Designing a nanobody against a RelE/ParE family toxin

The target is a type II toxin-antitoxin system RelE/ParE family toxin from Duganella.

Target sequence: MTWHPDALADVARLHQFLSQSSPAAARRGAAAIIKAANKIIRTPHLGTPCAEFREWPAKFGKRAYVLRYFILDNGDVLITRVWHSREQKPI

Starting nanobody, numbered sequentially rather than by an antibody scheme: QVQLQESGGGLVQPGGSLRLSCAASGSSFIFDLMGWYRQAPGKQRELVAAINSDGGTKYADSVKGRFTISRDNAKNTVYLQMNSLKPEDTAVYYCTAIDLSTGAFYWGQGTQVTVSS

A model of the two together, with the target as the first chain:
Amino acid sequence: MTWHPDALADVARLHQFLSQSSPAAARRGAAAIIKAANKIIRTPHLGTPCAEFREWPAKFGKRAYVLRYFILDNGDVLITRVWHSREQKPI
Amino acid sequence: QVQLQESGGGLVQPGGSLRLSCAASGSSFIFDLMGWYRQAPGKQRELVAAINSDGGTKYADSVKGRFTISRDNAKNTVYLQMNSLKPEDTAVYYCTAIDLSTGAFYWGQGTQVTVSS
Repeated sequence: MTWHPDALADVARLHQFLSQSSPAAARRGAAAIIKAANKIIRTPHLGTPCAEFREWPAKFGKRAYVLRYFILDNGDVLITRVWHSREQKPI
Repeated sequence: QVQLQESGGGLVQPGGSLRLSCAASGSSFIFDLMGWYRQAPGKQRELVAAINSDGGTKYADSVKGRFTISRDNAKNTVYLQMNSLKPEDTAVYYCTAIDLSTGAFYWGQGTQVTVSS
């Protein structure tokens, strides 16, 4: 499993935003992202298809992030974007 | 405990260059991401550049072609070469590092960059 620099920058942005008001919620959000990524690698075809990619929610309490990923030709997973479920989807 | 320390900021004329450095102390592992964010007075913190452990990079559109991010994993250090600096590049520049294996996110204290004649 590989993380695109876009996805890692997304994670940093989301973590920084939440940690300003709730460091505990920021930690839970980071843990939820990691947990979702581990589920994707085990069963990558279970993510919701969306055009050429798939989407998988990372829920934590009343909040959720969404991971966007591709299944590469060799079967590897590439995580490309992460956003808050109430945000506008990135391009 | 991990700490990020930025250096290399300062006052420079428009068109000039600066090289920022950020060293991570208290850790010997390779971060999944190292990067630079900046914040100008009265504005939100924005991404400048990021680099993953494989050398993949991302740049803000406003700095593409002028700024170059690089990392030295042996020194646990990330660099930002800033060329052709403009007054709009004036900001506090913050280093960040991410270790996804532990869910650890680190931010530096910031270094001031001022571009003014």

Every structure and every change in binding described here is a prediction, not a measurement.

What happens if the nanobody's CDR3 loop receives Ile98→Leu/Ala104→Asp/Phe105→Leu? Ile98 rests on target Ala12, Ala104 has no steady partner, and Phe105 lies against target Val11, His15 and Ala30. This design outperforms the start in silico by a wide margin and becomes the current lead. Leu98 now meets target Val11, Leu105 covers Ala12, His15 and Gln16, and Asp104 forms a salt bridge with Arg27. The binder's Gly103 backbone gains a hydrogen bond to target His15, while framework residues Tyr37 and Arg45 lose some packing. Charge pairing and a closer fit plausibly help, though no edit can take sole credit.

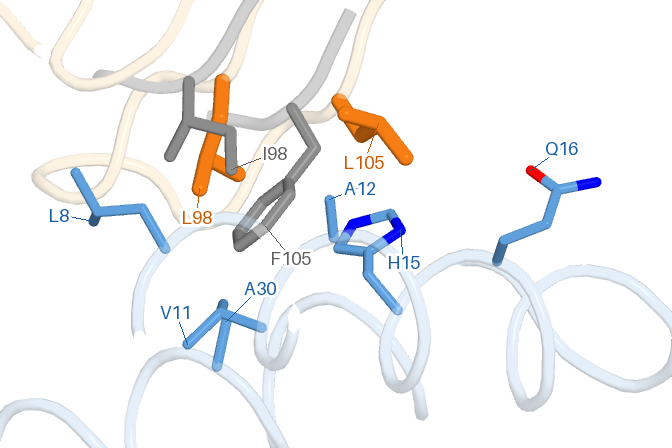
Phe105→Leu and Ile98→Leu near target Val11, Ala12, His15 and Gln16, with old side chains gray, new ones orange and target residues blue. Throughout, dashed lines are the polar contacts of just the one model drawn; the text follows the consensus of the predictions, so the two can differ.

How about Asp32→Arg/Thr57→Asp, in CDR1 and CDR2? The old residues only graze target Leu8 and Pro5, respectively. The design badly underperforms the current lead in silico, and no reliable binding arrangement emerges. Such light contacts do not explain so large a loss, though altered charge might contribute.

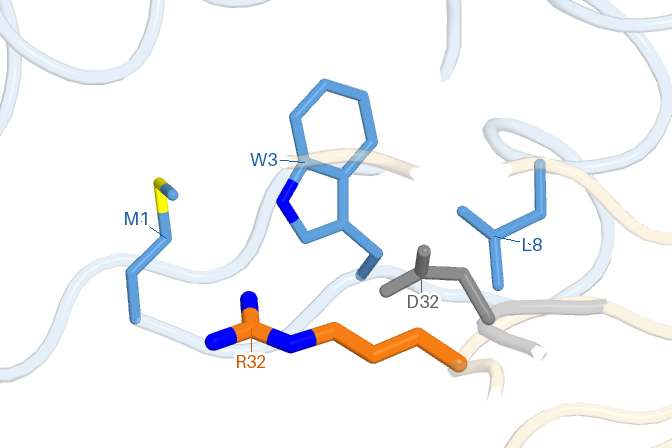
Asp32→Arg beside target Met1, Trp3 and Leu8.

What does Leu105→Ala do on its own? The leucine spans target Ala12, His15 and Gln16. In silico, the design underperforms heavily, with no dependable placement on the toxin. Alanine's methyl group probably cannot cover the helix surface that leucine fills.

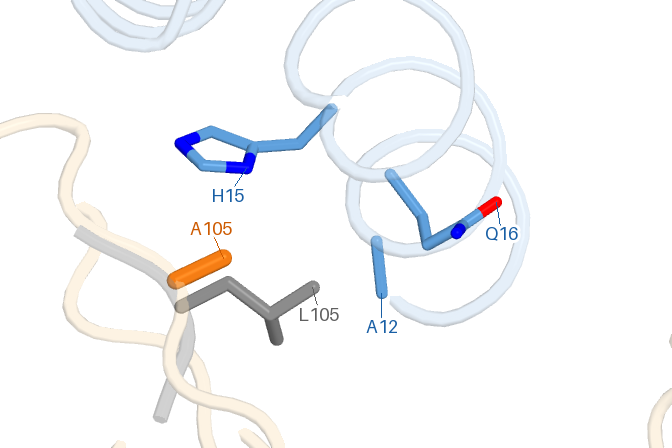
Leu105→Ala with target Ala12, His15 and Gln16.

Where does Leu33→Val/Asn52→Thr/Thr57→Leu take us? Leu33 sits against target Leu8, Asn52 hydrogen-bonds to the Trp3 backbone and touches Pro5, and Thr57 brushes Pro5. The result greatly underperforms in silico, and its binding position is uncertain. A shorter valine might fall short of target Leu8, but any of these edits could be responsible.

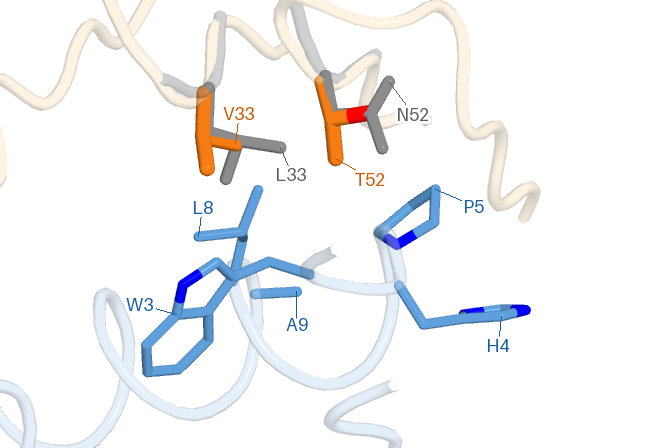
Leu33→Val and Asn52→Thr, overlaid on the earlier pose, near target Trp3, Pro5 and Leu8.

What about adding a methyl group with Gly103→Ala? This glycine engages target His15 through a backbone hydrogen bond. The design outperforms the current lead in silico and replaces it. Ala103 keeps the bond and also nestles against target Arg27, Ala30 and Ala31. The methyl likely fills vacant space along that helix, and may also steady the loop.

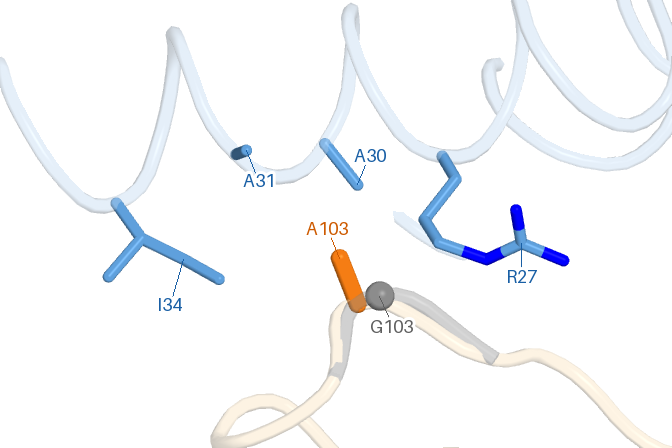
Gly103→Ala facing target Arg27, Ala30, Ala31 and Ile34.

How does Leu33→Ile/Asn52→Val/Gly56→Ile fare? Leu33 contacts target Leu8, Asn52 holds the Trp3 backbone and Pro5, and Gly56 skims Pro5. It underperforms sharply in silico, yielding no trustworthy complex. All the new side chains branch close to the backbone and may be awkward to fit together, but the cause remains unresolved.

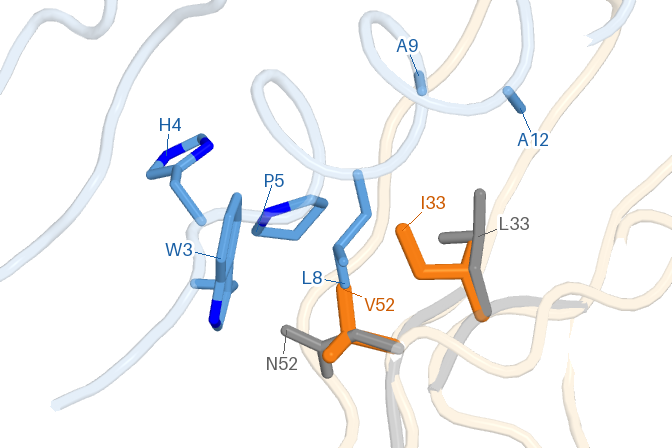
Leu33→Ile and Asn52→Val, overlaid on the earlier pose, near target Trp3, Pro5, Leu8 and Ala9.

And Asp32→Met/Thr57→Ser? The aspartate lies at the fringe of target Leu8, and the threonine at the fringe of Pro5. In silico this design underperforms by a long way, without settling into a clear pose. The contacts offer no explanation.

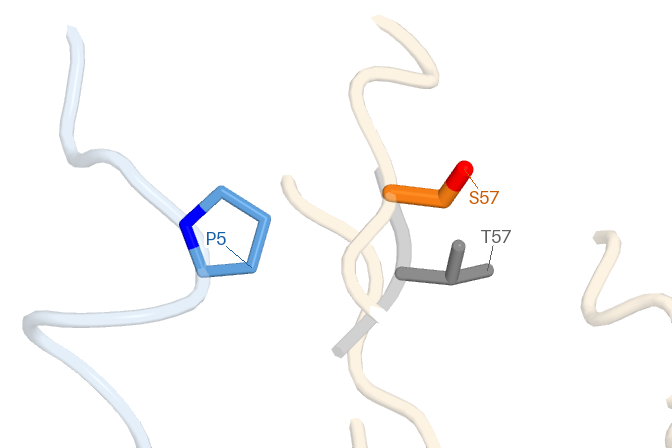
Thr57→Ser next to target Pro5.

What follows from Phe29→Ser/Asn52→Thr? Phe29, in CDR1, has no lasting contact with the toxin, while Asn52 touches target Pro5 and bonds to the Trp3 backbone. The pair outperforms the current lead in silico, so both edits are kept. Thr52 gives up the hydrogen bond but lies against both target Pro5 and Leu8. The binder's Lys58 loses packing on target Asp6 while keeping their salt bridge. Threonine's methyl may suit this nonpolar patch, although Ser29, still without a partner, could contribute indirectly. The earlier loss involving Thr52 thus probably depended on its companion edits.

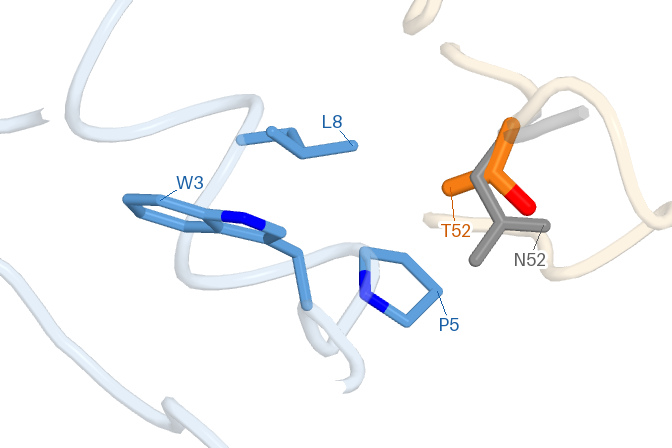
Asn52→Thr among target Trp3, Pro5 and Leu8.

What should we expect from Ser29→Val/Asp32→Asn? Ser29 has no regular partner, and Asp32 only just reaches target Leu8. The design performs about level with the current lead in silico and is not adopted. Val29 and Asn32 reproduce the old contact pattern, which may be why so little changes.

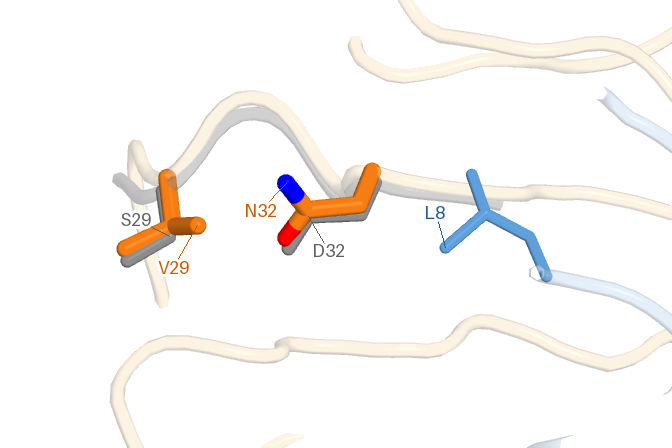
Asp32→Asn and Ser29→Val, shown with target Leu8.

Now what of Gly56→His/Leu105→Phe, which restores the original phenylalanine? Gly56 scarcely meets target Pro5, and Leu105 covers Ala12, His15 and Gln16. The design markedly underperforms in silico. His56 does lean on target Pro5, and Phe105 contacts Val11, Ala12, His15 and Ala30, but no longer Gln16. Meanwhile, binder Thr52 loses target Leu8, Leu98 loses Val11, and Ala103 loses its bond to His15. The phenyl ring may displace its neighbors, though the histidine could share the blame.

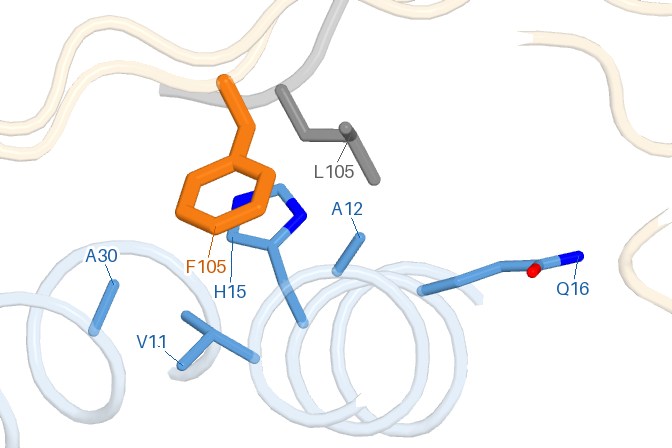
Leu105→Phe against target Val11, Ala12, His15, Gln16 and Ala30.

What comes of Asp32→Ser/Lys58→Val/Leu100→Gly? Asp32 grazes target Leu8, Lys58 pairs with Asp6 and rests on Ala9, and Leu100 touches Trp3, Leu8 and Ile34. This combination underperforms severely in silico, leaving the complex ill-defined. Removing a salt-bridging charge and a hydrophobic side chain together is a likely reason.

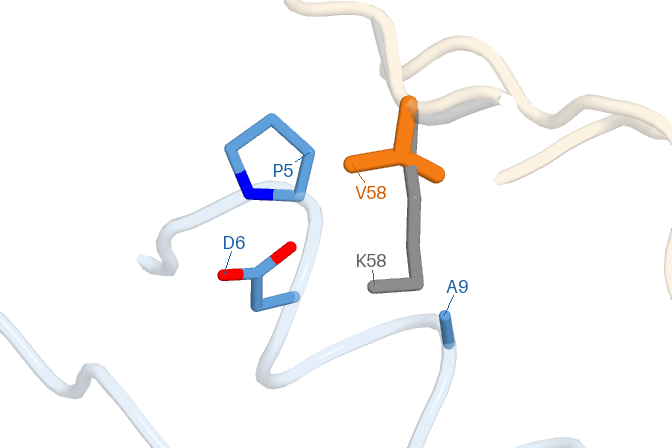
Lys58→Val, overlaid on the earlier pose, near target Pro5, Asp6 and Ala9.

How would Thr52→Ile/Leu98→Trp/Ala103→Glu behave? Thr52 meets target Pro5 and Leu8, Leu98 meets Val11, and Ala103 bonds to His15 while lying along Arg27, Ala30 and Ala31. In silico it underperforms drastically, and no convincing pose is found. Tryptophan may crowd target Val11, or glutamate may bring charge too near the target's alanines; the effects cannot be separated.

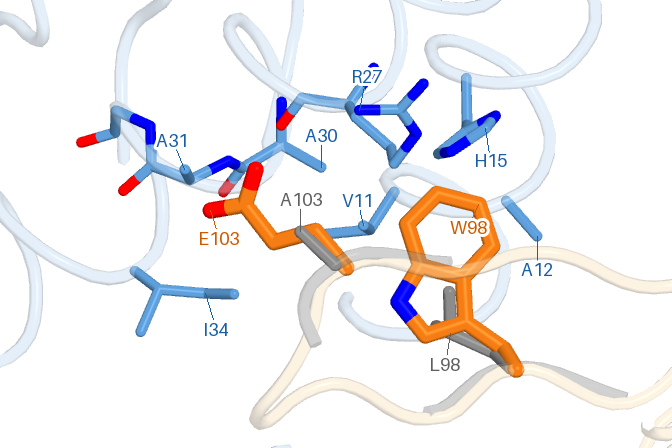
Ala103→Glu and Leu98→Trp, overlaid on the earlier pose, near target Val11, His15, Arg27, Ala30 and Ala31.

What if the edits are Lys58→Glu/Leu100→Trp/Ala103→Phe? Lys58 engages target Asp6 and Ala9, Leu100 reaches Trp3, Leu8 and Ile34, and Ala103 contacts His15, Arg27, Ala30 and Ala31. The design underperforms by a large margin in silico, with its placement in doubt. Glu58 would put a negative charge opposite target Asp6, plausibly turning attraction into repulsion. Neither aromatic edit can be judged separately here.

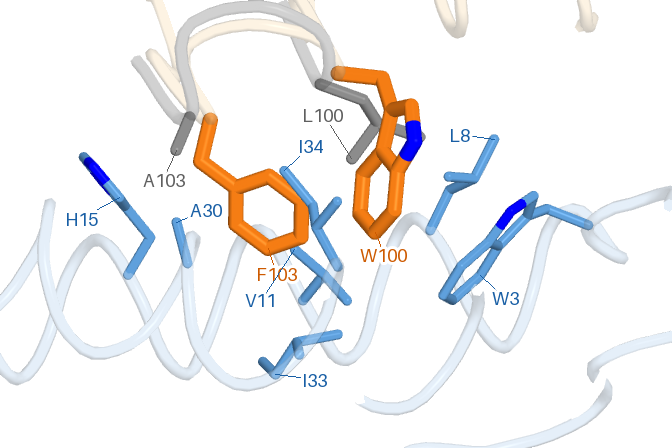
Ala103→Phe and Leu100→Trp near target Trp3, Leu8, His15, Ala30 and Ile34.

Where does Leu33→Gly/Leu100→Phe/Thr102→Leu leave us? Leu33 presses on target Leu8, Leu100 on Trp3, Leu8 and Ile34, and Thr102 brushes Arg27. It strongly underperforms the current lead in silico. Phe100 keeps the same partners, but Gly33 hardly reaches target Leu8, and Leu102 makes no steady contact. Binder Leu105 also loses target Gln16, although Lys58 regains packing on Asp6 and Asp104 gains a hydrogen bond to His15. Uncovering target Leu8 is one plausible cost.

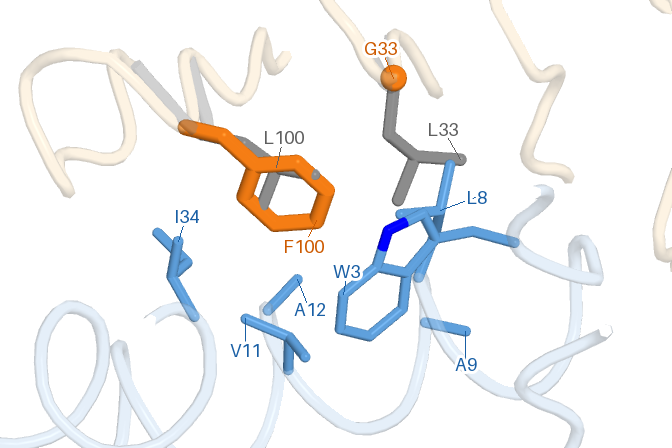
Leu100→Phe and Leu33→Gly around target Trp3, Leu8 and Ile34.

How does the toxin receive Thr52→His/Lys58→Asn/Asp104→Arg? Thr52 sits on target Pro5 and Leu8, Lys58 pairs with Asp6 and touches Ala9, and Asp104 pairs with Arg27. The design underperforms steeply in silico and cannot be placed with confidence. The likeliest reason is that neither salt bridge can form, while Arg104 would face a like charge in target Arg27.

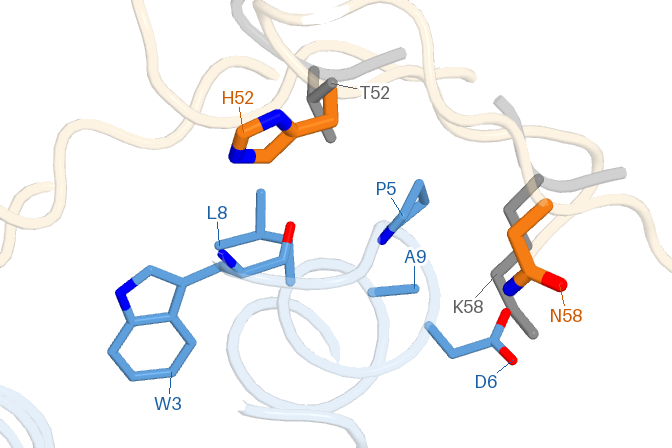
Lys58→Asn and Thr52→His near target Pro5, Asp6, Leu8 and Ala9.

What happens with Asp32→Asn/Thr57→Ala/Ala103→Tyr? Asp32 and Thr57 skim target Leu8 and Pro5, while Ala103 bonds to His15 and lies against Arg27, Ala30 and Ala31. This design outperforms the current lead in silico and takes its place. Tyr103 retains those contacts and extends to target Ile34, whereas Asn32 and Ala57 stay peripheral. Binder Leu33 adds target Ala9, and Lys58 adds packing on Pro5 and Asp6, but Leu100 leaves Trp3 and Leu8. The ring's broader coverage of the helix probably helps, though it is not tested alone.

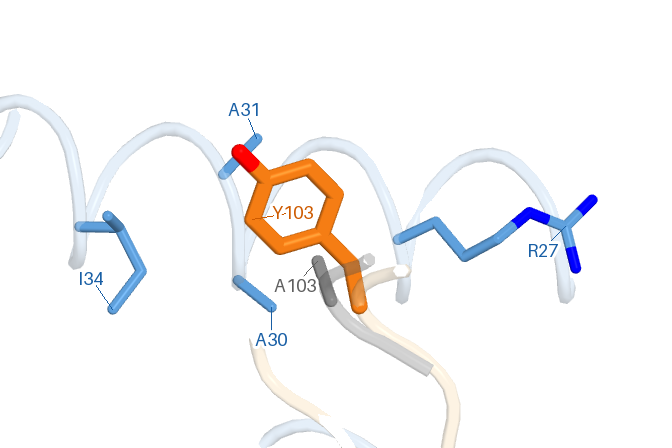
Ala103→Tyr along target Arg27, Ala30, Ala31 and Ile34.

That design is the best overall, and it far outperforms the start in silico, with a confidently predicted interface. It carries Phe29→Ser/Asp32→Asn/Asn52→Thr/Thr57→Ala/Ile98→Leu/Gly103→Tyr/Ala104→Asp/Phe105→Leu.

Final sequence: QVQLQESGGGLVQPGGSLRLSCAASGSSSIFNLMGWYRQAPGKQRELVAAITSDGGAKYADSVKGRFTISRDNAKNTVYLQMNSLKPEDTAVYYCTALDLSTYDLYWGQGTQVTVSS

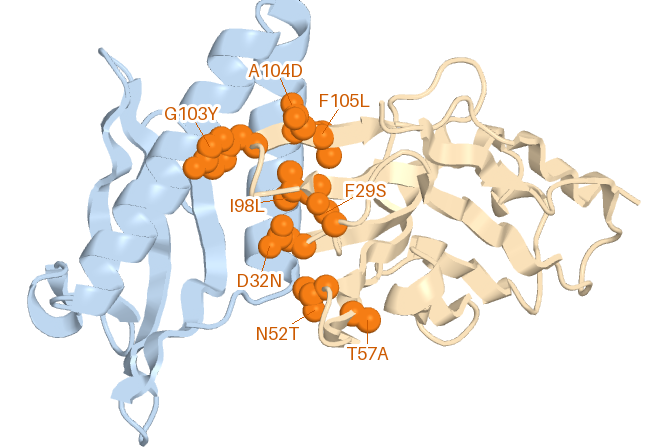
The whole final complex, with the target pale blue, the binder pale orange and side chains that differ from the start as orange spheres.

So what does this target want from a binder? The predictions favor moderately sized, largely nonpolar side chains along its helix from Pro5 to Gln16. Binder Thr52 covers target Pro5 and Leu8, Leu33 covers Leu8 and Ala9, and Leu98 covers Val11. Leu105 spans target Ala12, His15 and Gln16, with framework Trp107 packing against and hydrogen-bonding to Gln16.

On the target's helix from Arg27 to Ile34, they favor an uncharged side chain at binder position 103, alanine over glycine and tyrosine in the best design, with its backbone bonded to target His15. Binder Leu100 adds cover for target Ile34. Complementary charges complete the interface: binder Lys58 opposite target Asp6, and binder Asp104 opposite target Arg27.

The clearest thing to avoid is shrinking binder Leu105 to alanine. With less certainty, since the edits come in groups, the predictions also disfavor replacing the binder's Leu33 or Leu100, putting bulky rings at 98 or 105, and removing or reversing either salt-bridging charge.